# A helical minibinder on the proline-rich loop of a DUF306 protein

A proline, the second of two in a row, marks the site on this DUF306 domain-containing protein from Oxalobacteraceae. Its ring lies in a loop that offers mostly nonpolar surface. All structures and outcomes described here were computed by a model, and none was tested experimentally.

Target sequence: MKTVQRRHMQYVAGTAAAVLLATGCAGVAGTGGQAQLAGSAWQLVGYQAAGTGTAEVRPARPDQYQLRFGADGRLSARVDCNQGSGTWSATPGAAGGASGSLMLGPLATTRMMCPPSPLGGRLPGDIEAMRSYRIDGGRLHLELAGGGGIYTWERVSP

Starting binder: SLADEIEDELYRLFKAYPPDSDEFFEEFIEILEELEDNYDPDDAAEAMLLEDMREFREYLEELRA

Structure prediction before any mutation:
């Protein structure tokens, strides 16, 4: 019986010095239509698990969790006291790019020990389970696969 | 709220001692017991905080082993 452990251990210090890698040459080609996520940045408003009557869990601080969707397919994140990076791609649906399916790659994060909190280390594990996006009224809703719930975000400056 | 109070106590603890010290472990356990004794199982934030603190306790135990 093995439980997946959430860990608040020190991680490799990253700097994201960016660099890049991007090999710019590798630019992630746009995914075929235009997703309204490209170039956008968001901070978490809350998480609501699936199920009738579930309450929304809010972050302890407004800027505690952030996602930035680079137009080049890079994803960068703030995860409590840690910084993370990964990739994203989307397949827009028929709504003009305001919604569609989503793939987020694994998030490589720095591993400082953050104090425990209600949303703890949950977001990095949930990132790989997000399967769709919808933007409505300045809010972004990221839905988890398998009825795992919804993370709702508000737009911030990129 | 109880989750907010526990988070404030944890922030103070993280500033006061190194995580591998006996003082950190002893105070962390006291804060965890405070939450266990007082949380509302139907409050999602309190329940999620409790689960995360229990996982962190396992990490601290591994660090001390």
């Amino acid at each position: 019986m093995k439980t997946v452990q959430r860990r608040h251990m020190q991680y490799v210090a990253g700097t994201a010095a960016a660099v890049l890698l991007a090999t710019g040459c590798a630019g992630v080609a746009g995914t075929g239509g235009q997703a309204q996520l490209a170039g956008s940045a968001w901070q978490l408003v809350g998480y609501q698990a699936a199920g009738t009557g579930t309450a929304e869990v809010r972050p302890a601080r407004p800027d505690q969790y952030q996602l930035r969707f680079g137009a080049d397919g890079r994803l960068s994140a703030r995860v409590d006291c840690n910084q993370g990076s990964g990739t994203w791609s989307a397949t827009p649906g028929a709504a003009g790019g305001a919604s569609g399916s989503l793939m987020l790659g694994p998030l490589a994060t720095t591993r400082m020990m953050c104090p425990p909190s209600p949303l703890g280390g949950r977001l990095p594990g949930d990132i790989e389970a997000m399967r769709s996006y919808r933007i409505d009224g300045g809010r972004l809703h990221l839905e988890l696969a398998g009825g795992g719930g919804i993370y709702t975000w508000e737009r911030v400056s990129p | 709220s109880l989750a907010d109070e526990i988070e404030d106590e944890l922030y103070r603890l993280f500033k006061a001692y190194p995580p591998d010290s006996d003082e950190f472990f002893e105070e962390f356990i006291e804060i965890l017991e405070e939450l266990e004794d007082n949380y509302d199982p139907d409050d999602a934030a309190e329940a999620m905080l409790l689960e995360d603190m229990r996982e962190f306790r396992e990490y601290l135990e591994e660090l001390r082993a």

That proline, target P116, began among binder residues L10, F14, F28, L49, D52, M53 and F56, drawn from all three helices. Each step mutated the binder and was compared with the best design so far.

## The flanks of the proline loop

The first step was E7K/P19I/E55K. E7, in helix 1, had rested against target S117 and P118, and loop residue P19 against target M113, while E55 in helix 3 had no steady contact. Predicted affinity fell. The model could not place the variant confidently, and the two charge reversals could not be separated from the loss of the proline.

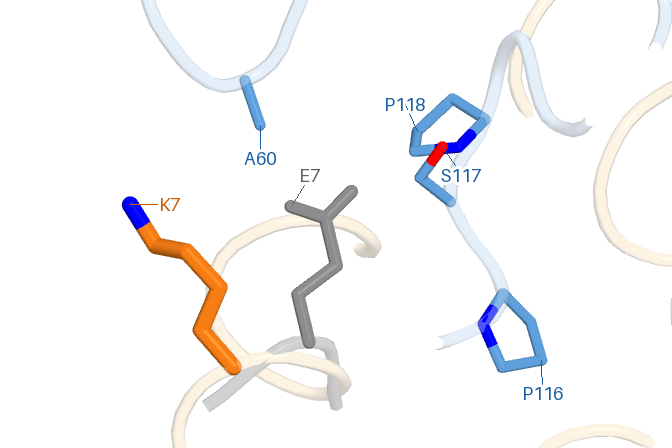
E7K laid onto the earlier pose near target S117 and P118, with the old side chain gray, the new one orange and target residues blue. The close-ups each come from a single predicted structure, whose polar contacts are dashed; the text goes by what most predictions agree on, which may be fewer bonds.

Next came Y11F/A45I/Y59L. Y11, in helix 1, had grazed target P115; in helix 3, A45 had touched target P118 and Y59 target M113. Computed binding went down. No reliable pose emerged to show whether the missing hydroxyl, the added bulk or the lost ring mattered.

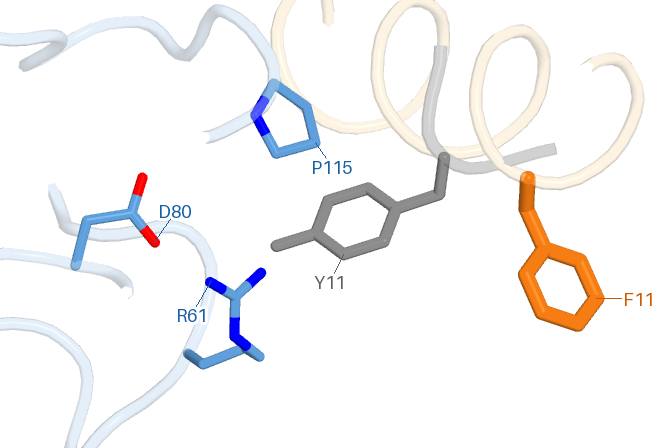
Y11F overlaid on the earlier pose, near target R61, D80 and P115.

F14Y added a hydroxyl to the helix 1 ring that lay along target M113, C114, P115 and P116. Predicted affinity was lower. The complex became uncertain, perhaps because a snug, nonpolar spot had little room for the hydroxyl.

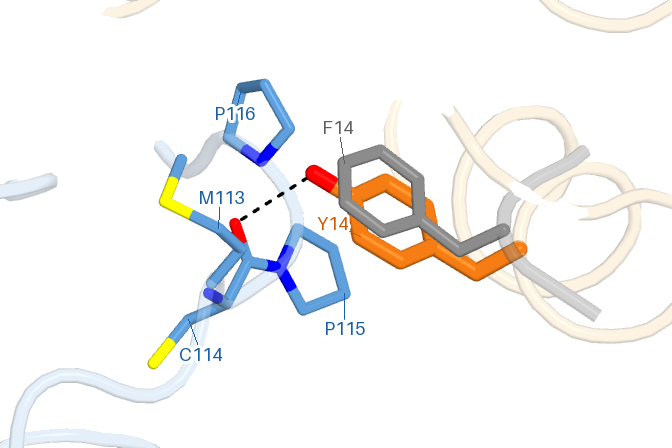
F14Y beside target M113, C114, P115 and P116.

F14L put a smaller aliphatic side chain against the same stretch. It came out behind in the prediction, without a dependable pose. With the tyrosine result, this suggested that phenylalanine's flat shape mattered as well as its hydrophobicity.

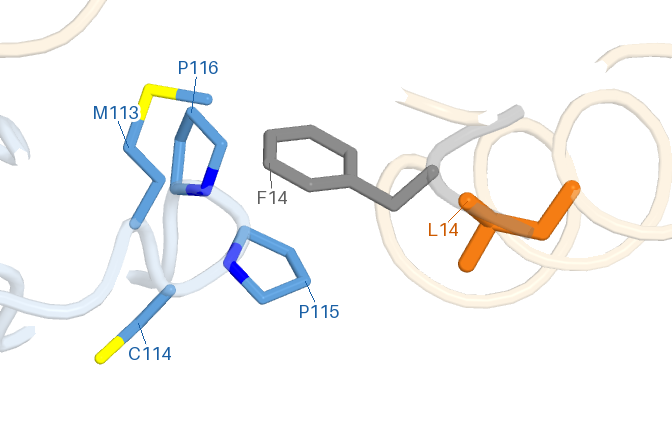
F14L placed on the earlier pose, beside target M113 through P116.

## Helix 3 along the loop

L49F enlarged a leucine that sat on target P116, S117 and P118. Predicted binding was reduced. The binder's position was left unresolved; a rigid ring may have crowded a space that leucine already filled.

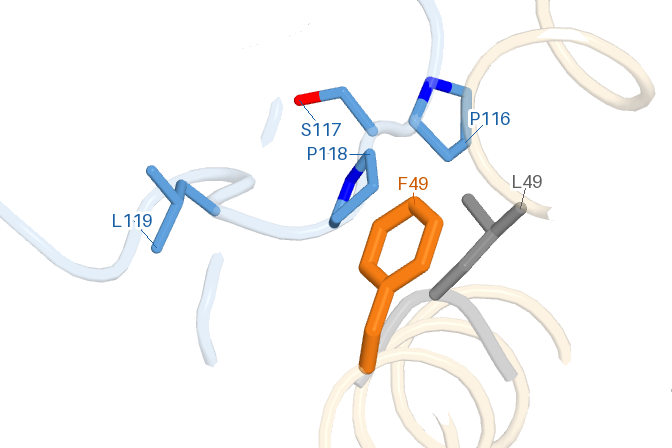
L49F superimposed on the earlier pose, near target P116, S117 and P118.

F56Y added a hydroxyl to the ring touching target M113 and P116. Predicted binding was essentially unchanged, and F56 stayed. The tyrosine kept both contacts, while binder D52 gained a hydrogen bond to the backbone of target G121 and binder M48 lost target L119. This position seemed to have room for a hydroxyl without profiting from it.

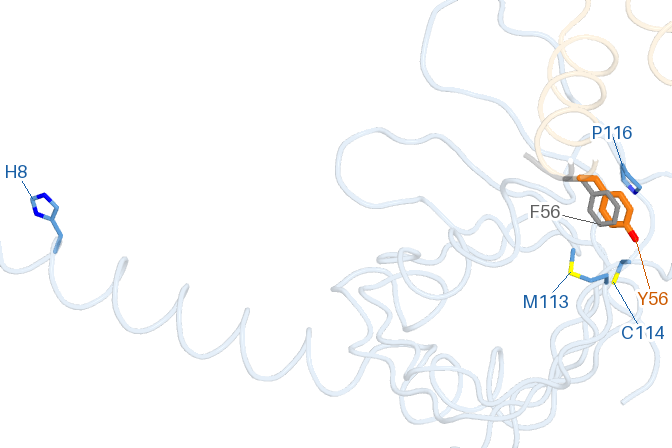
F56Y beside target M113 and P116.

A45I was then tried alone, replacing the methyl group against target P118. Predicted affinity fell, and no confident pose was found. A branched side chain may have held the helix away from the loop.

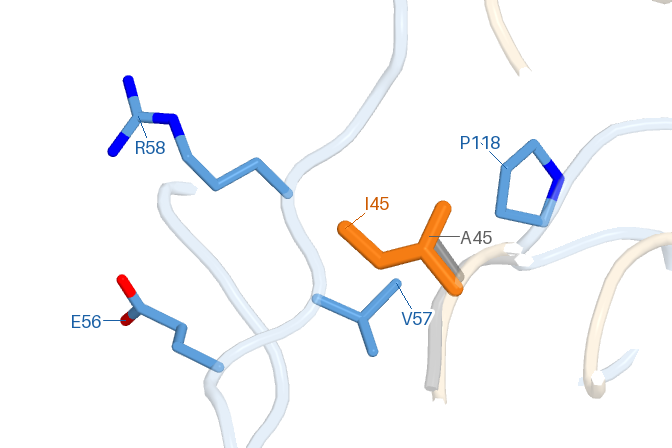
A45I laid onto the earlier pose, near target V57 and P118.

D52E lengthened an acidic side chain that lay against target P116. Computed binding went up, making this the best design so far. The glutamate only brushed target P116, S117, P118, G121 and R122, while binder A45 lost target P118 and binder M48 lost target L119. The extra methylene may have moved the charge off the proline and toward the arginine, although no salt bridge was seen.

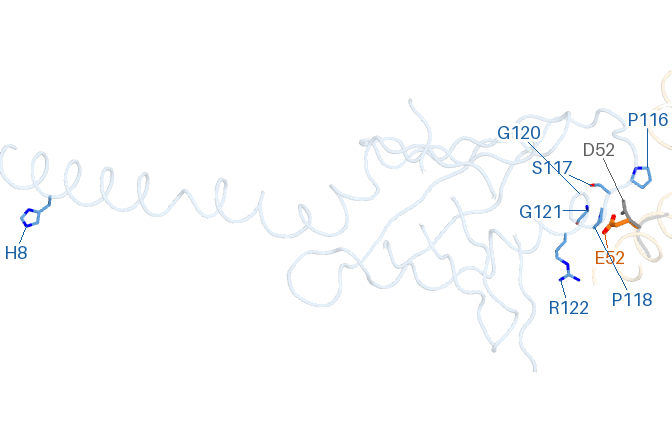
D52E near target P116, S117, P118, G121 and R122.

## The binder's outer surface and the central contacts

Y39R changed a loop residue with no steady target contact. Predicted affinity rose, and the mutation was kept. The arginine made no lasting contact either, so the interface did not explain the gain. An effect on the acidic binder's own fold or charge was possible.

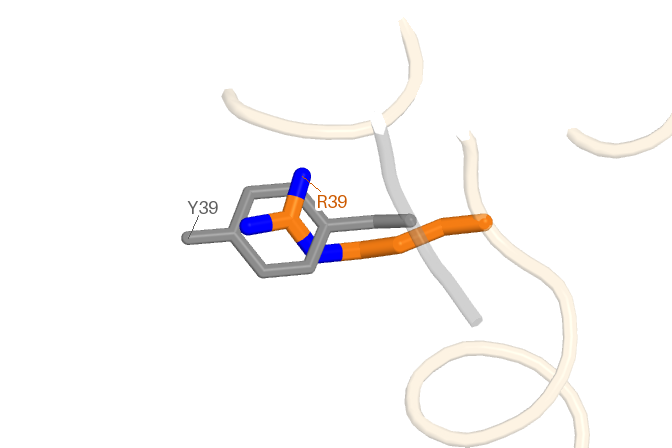
Y39R, with no target residue close enough to be drawn.

F14H/R39Y/A47V replaced the ring lying along target M113 through P116, restored the loop tyrosine and enlarged a helix 3 alanine; the latter two positions had no steady contact. Predicted affinity was far lower. H14 held only target P115, binder P19 lost target M113, and Y39 and V47 stayed clear of the target. The polar ring probably covered the loop poorly, but this step also undid an earlier gain.

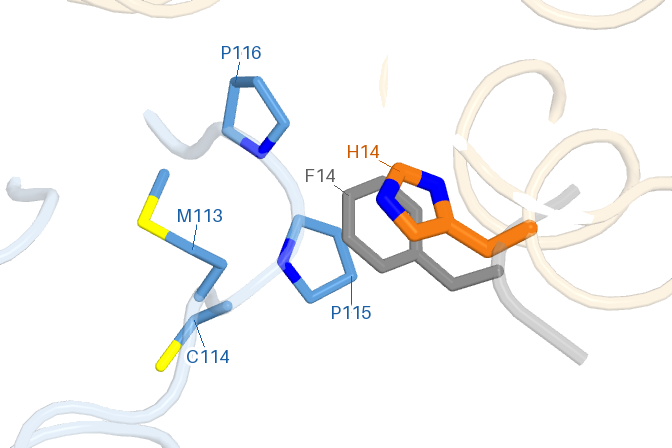
F14H beside target M113, C114, P115 and P116.

In E7D/L10A/F28M, the glutamate had touched target S117 and P118, while L10 in helix 1 and F28 in helix 2 had both met target P116. Computed binding dropped sharply. The model settled on no clear arrangement. Trimming the proline's hydrophobic surroundings was a plausible cause, though no mutation was isolated.

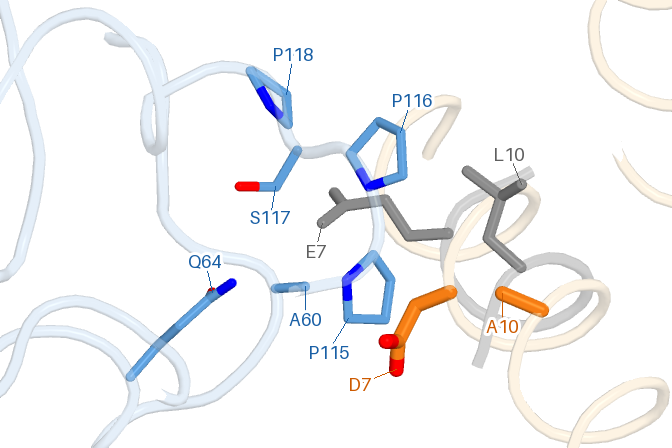
E7D and L10A overlaid on the earlier pose, near target P116, S117 and P118.

E7D/M48F/M53F paired the same shortening beside target S117 and P118 with two changes in helix 3. M48 had reached target Y47, V57 and P118, and M53 target P116. The variant came out far behind in the prediction and could not be placed reliably. Stiff rings may have fitted less well than flexible methionines, or E7D, shared with the previous step, may have contributed.

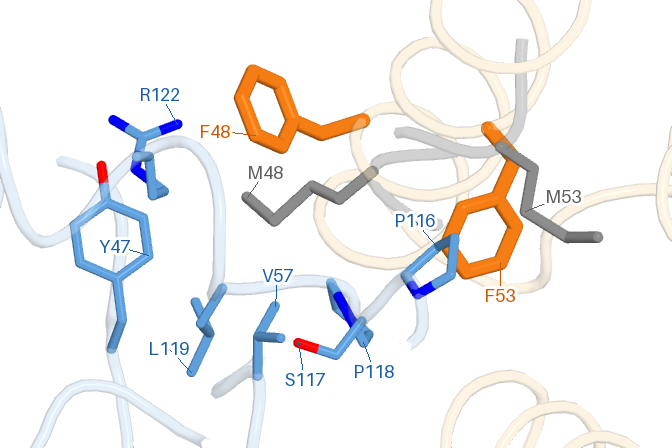
M48F and M53F set on the earlier pose, near target Y47, V57, P116 and P118.

A44P introduced proline early in helix 3, where alanine had skimmed target V57. Predicted binding was greatly reduced. With no trustworthy pose, the cause was unclear; proline restricts the backbone, which may have been awkward alongside the neighbors then present.

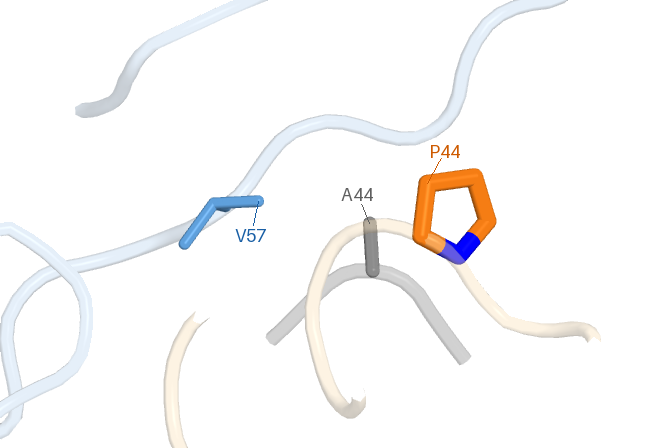
A44P laid onto the earlier pose, beside target V57.

## Helix 1 and its side of the loop

D4A removed a charge near the start of helix 1 that had no steady target contact. Predicted binding was improved, and the mutation was carried forward. The alanine also stayed off the target, and binder M48 lost target Y47, so contacts offered no explanation. Alanine's preference for helices may have helped.

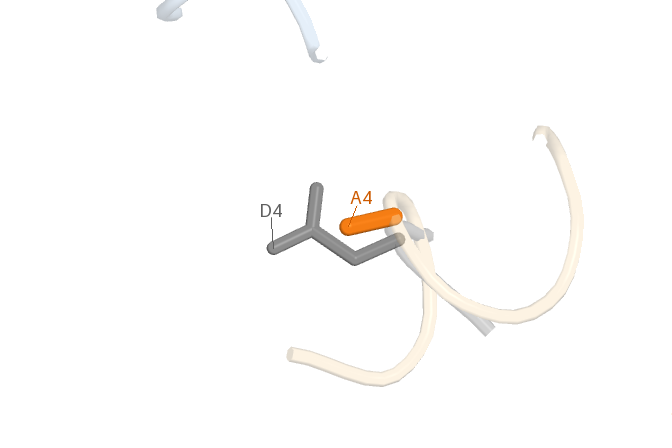
D4A, with no target residue near enough to be shown.

E7R/L10H/E52A followed. E7 by then lay against target A60, S117 and P118, L10 met target P116, and E52 brushed target P116, S117 and G121. Predicted affinity fell steeply, and the pose was uncertain. Reversing a charge, putting a polar ring on the proline and removing the glutamate could each have done harm.

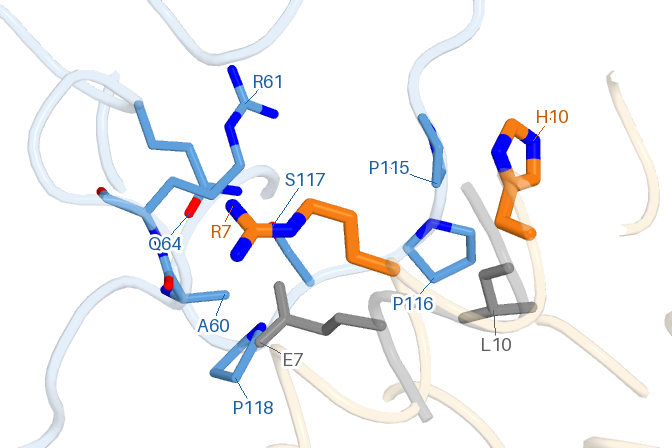
E7R and L10H superimposed on the earlier pose, near target A60, P116, S117 and P118.

E7R/L10P/F14M altered the helix 1 face that spanned target A60 and M113 through P118. Computed binding went far down. R7 kept target A60 and P118 but lost S117, P10 still touched target P116, and M14 retained only target P115. Binder P19 lost target M113, and binder L49 lost target P116. Binder Y11 gained contact with target R61 and hydrogen bonds to target Q64 and D80, which apparently could not offset thinner coverage of the loop and a proline within the helix.

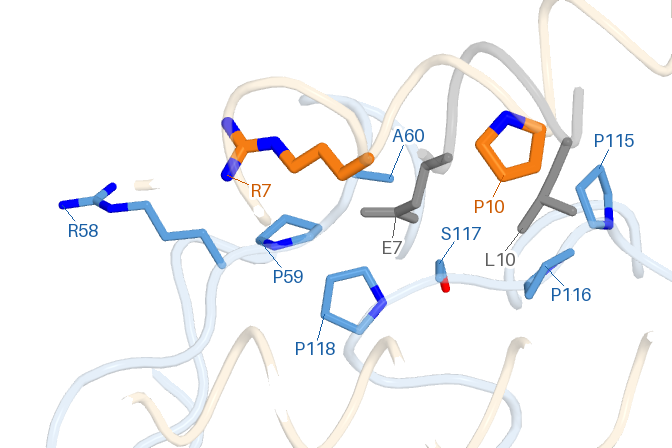
E7R and L10P near target A60, P116, S117 and P118.

F14R/M48L/E52R replaced the ring along target M113 through P116, the methionine on target V57, P118 and R122, and the glutamate skimming target P116, S117 and G121. Predicted affinity was lower. R14 touched target C81 and P115, L48 no longer reached target R122, and R52 grazed target P116, S117 and G120. Binder Y11 met target P115 and hydrogen-bonded to target D80, and binder A45 regained target P118. Losing the aromatic cover probably hurt, though its share was unknown.

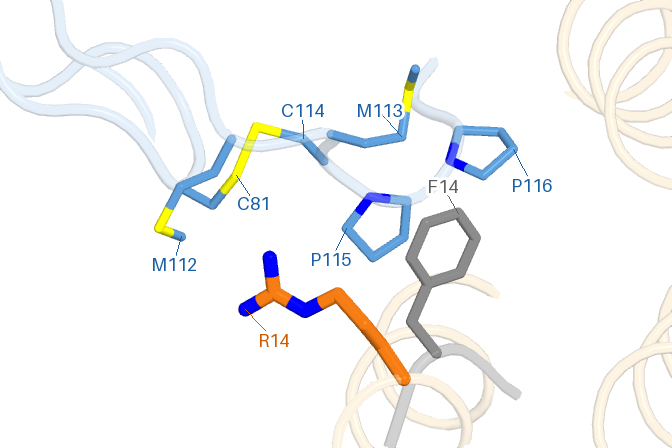
F14R beside target C81 and M113 through P116.

## The patch around target V57 and P118

In E9R/A44P/M48W, the helix 1 glutamate had no steady contact, A44 had skimmed target V57, and M48 had lain on target V57, P118 and R122. The variant came out ahead in the prediction and became the best design so far. R9 stayed off the target, P44 settled against target A55 and V57, and W48 added target Y47 to the methionine's contacts. Binder A45 regained target P118, while binder P19 lost target M113. The broad indole and the proline may have filled this patch together. Since A44P alone had fared badly in an earlier design, its effect seemed to depend on context, and no single mutation could be credited.

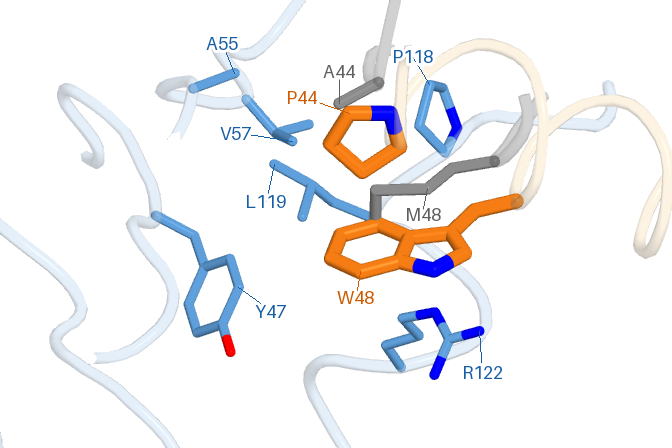
M48W and A44P near target Y47, A55, V57, P118 and R122.

E7T shortened and neutralized the side chain lying across target A60, S117 and P118. Predicted affinity fell. T7 kept only target A60, and binder A45 lost target V57, although binder Y11 gained target P115 and a hydrogen bond to target D80. Threonine was probably too short to reach the proline loop.

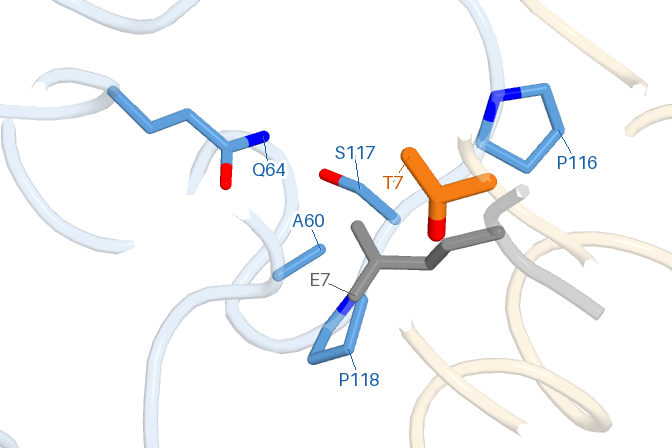
E7T near target A60, S117 and P118.

## The assembled interface

The best design overall carried D4A/E9R/Y39R/A44P/M48W/D52E. Its predicted affinity was far higher than the starting design's, and its interface was modelled with confidence.

Final binder: SLAAEIEDRLYRLFKAYPPDSDEFFEEFIEILEELEDNRDPDDPAEAWLLEEMREFREYLEELRA

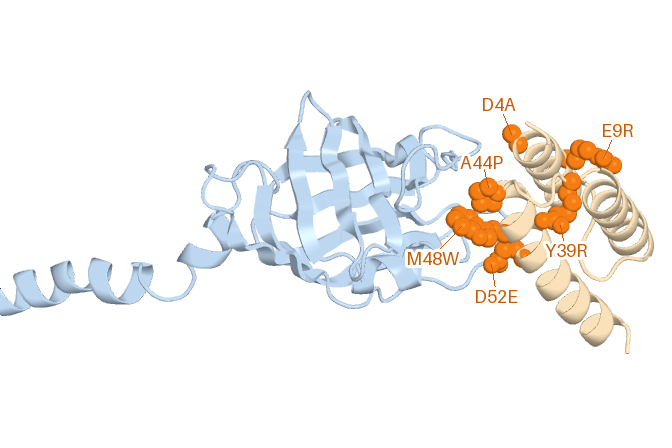
The final complex, with the target pale blue, the binder pale orange and side chains that differ from the start as orange spheres.

The predictions favored a hydrophobic enclosure for target P116, built from binder L10, F14, F28, L49, M53 and F56, with F56 and Y59 covering target M113. Within it, they preferred phenylalanine at binder position 14 to tyrosine or leucine, and leucine at 49 to phenylalanine, while 56 accepted either phenylalanine or tyrosine. Around target V57 and P118, they favored a small residue at binder position 45 and, as part of a combined change, proline at 44 with tryptophan at 48. Glutamate suited binder positions 7 and 52 at the loop's edges, and A4 and R39 helped without steady contact.

The changes to avoid, by these predictions, were extra bulk at binder positions 45 or 49, shortening E7, introducing P44 alone, and combinations that stripped away L10 or F14. New hydrogen bonds from binder Y11 never made up for weaker coverage of the proline loop.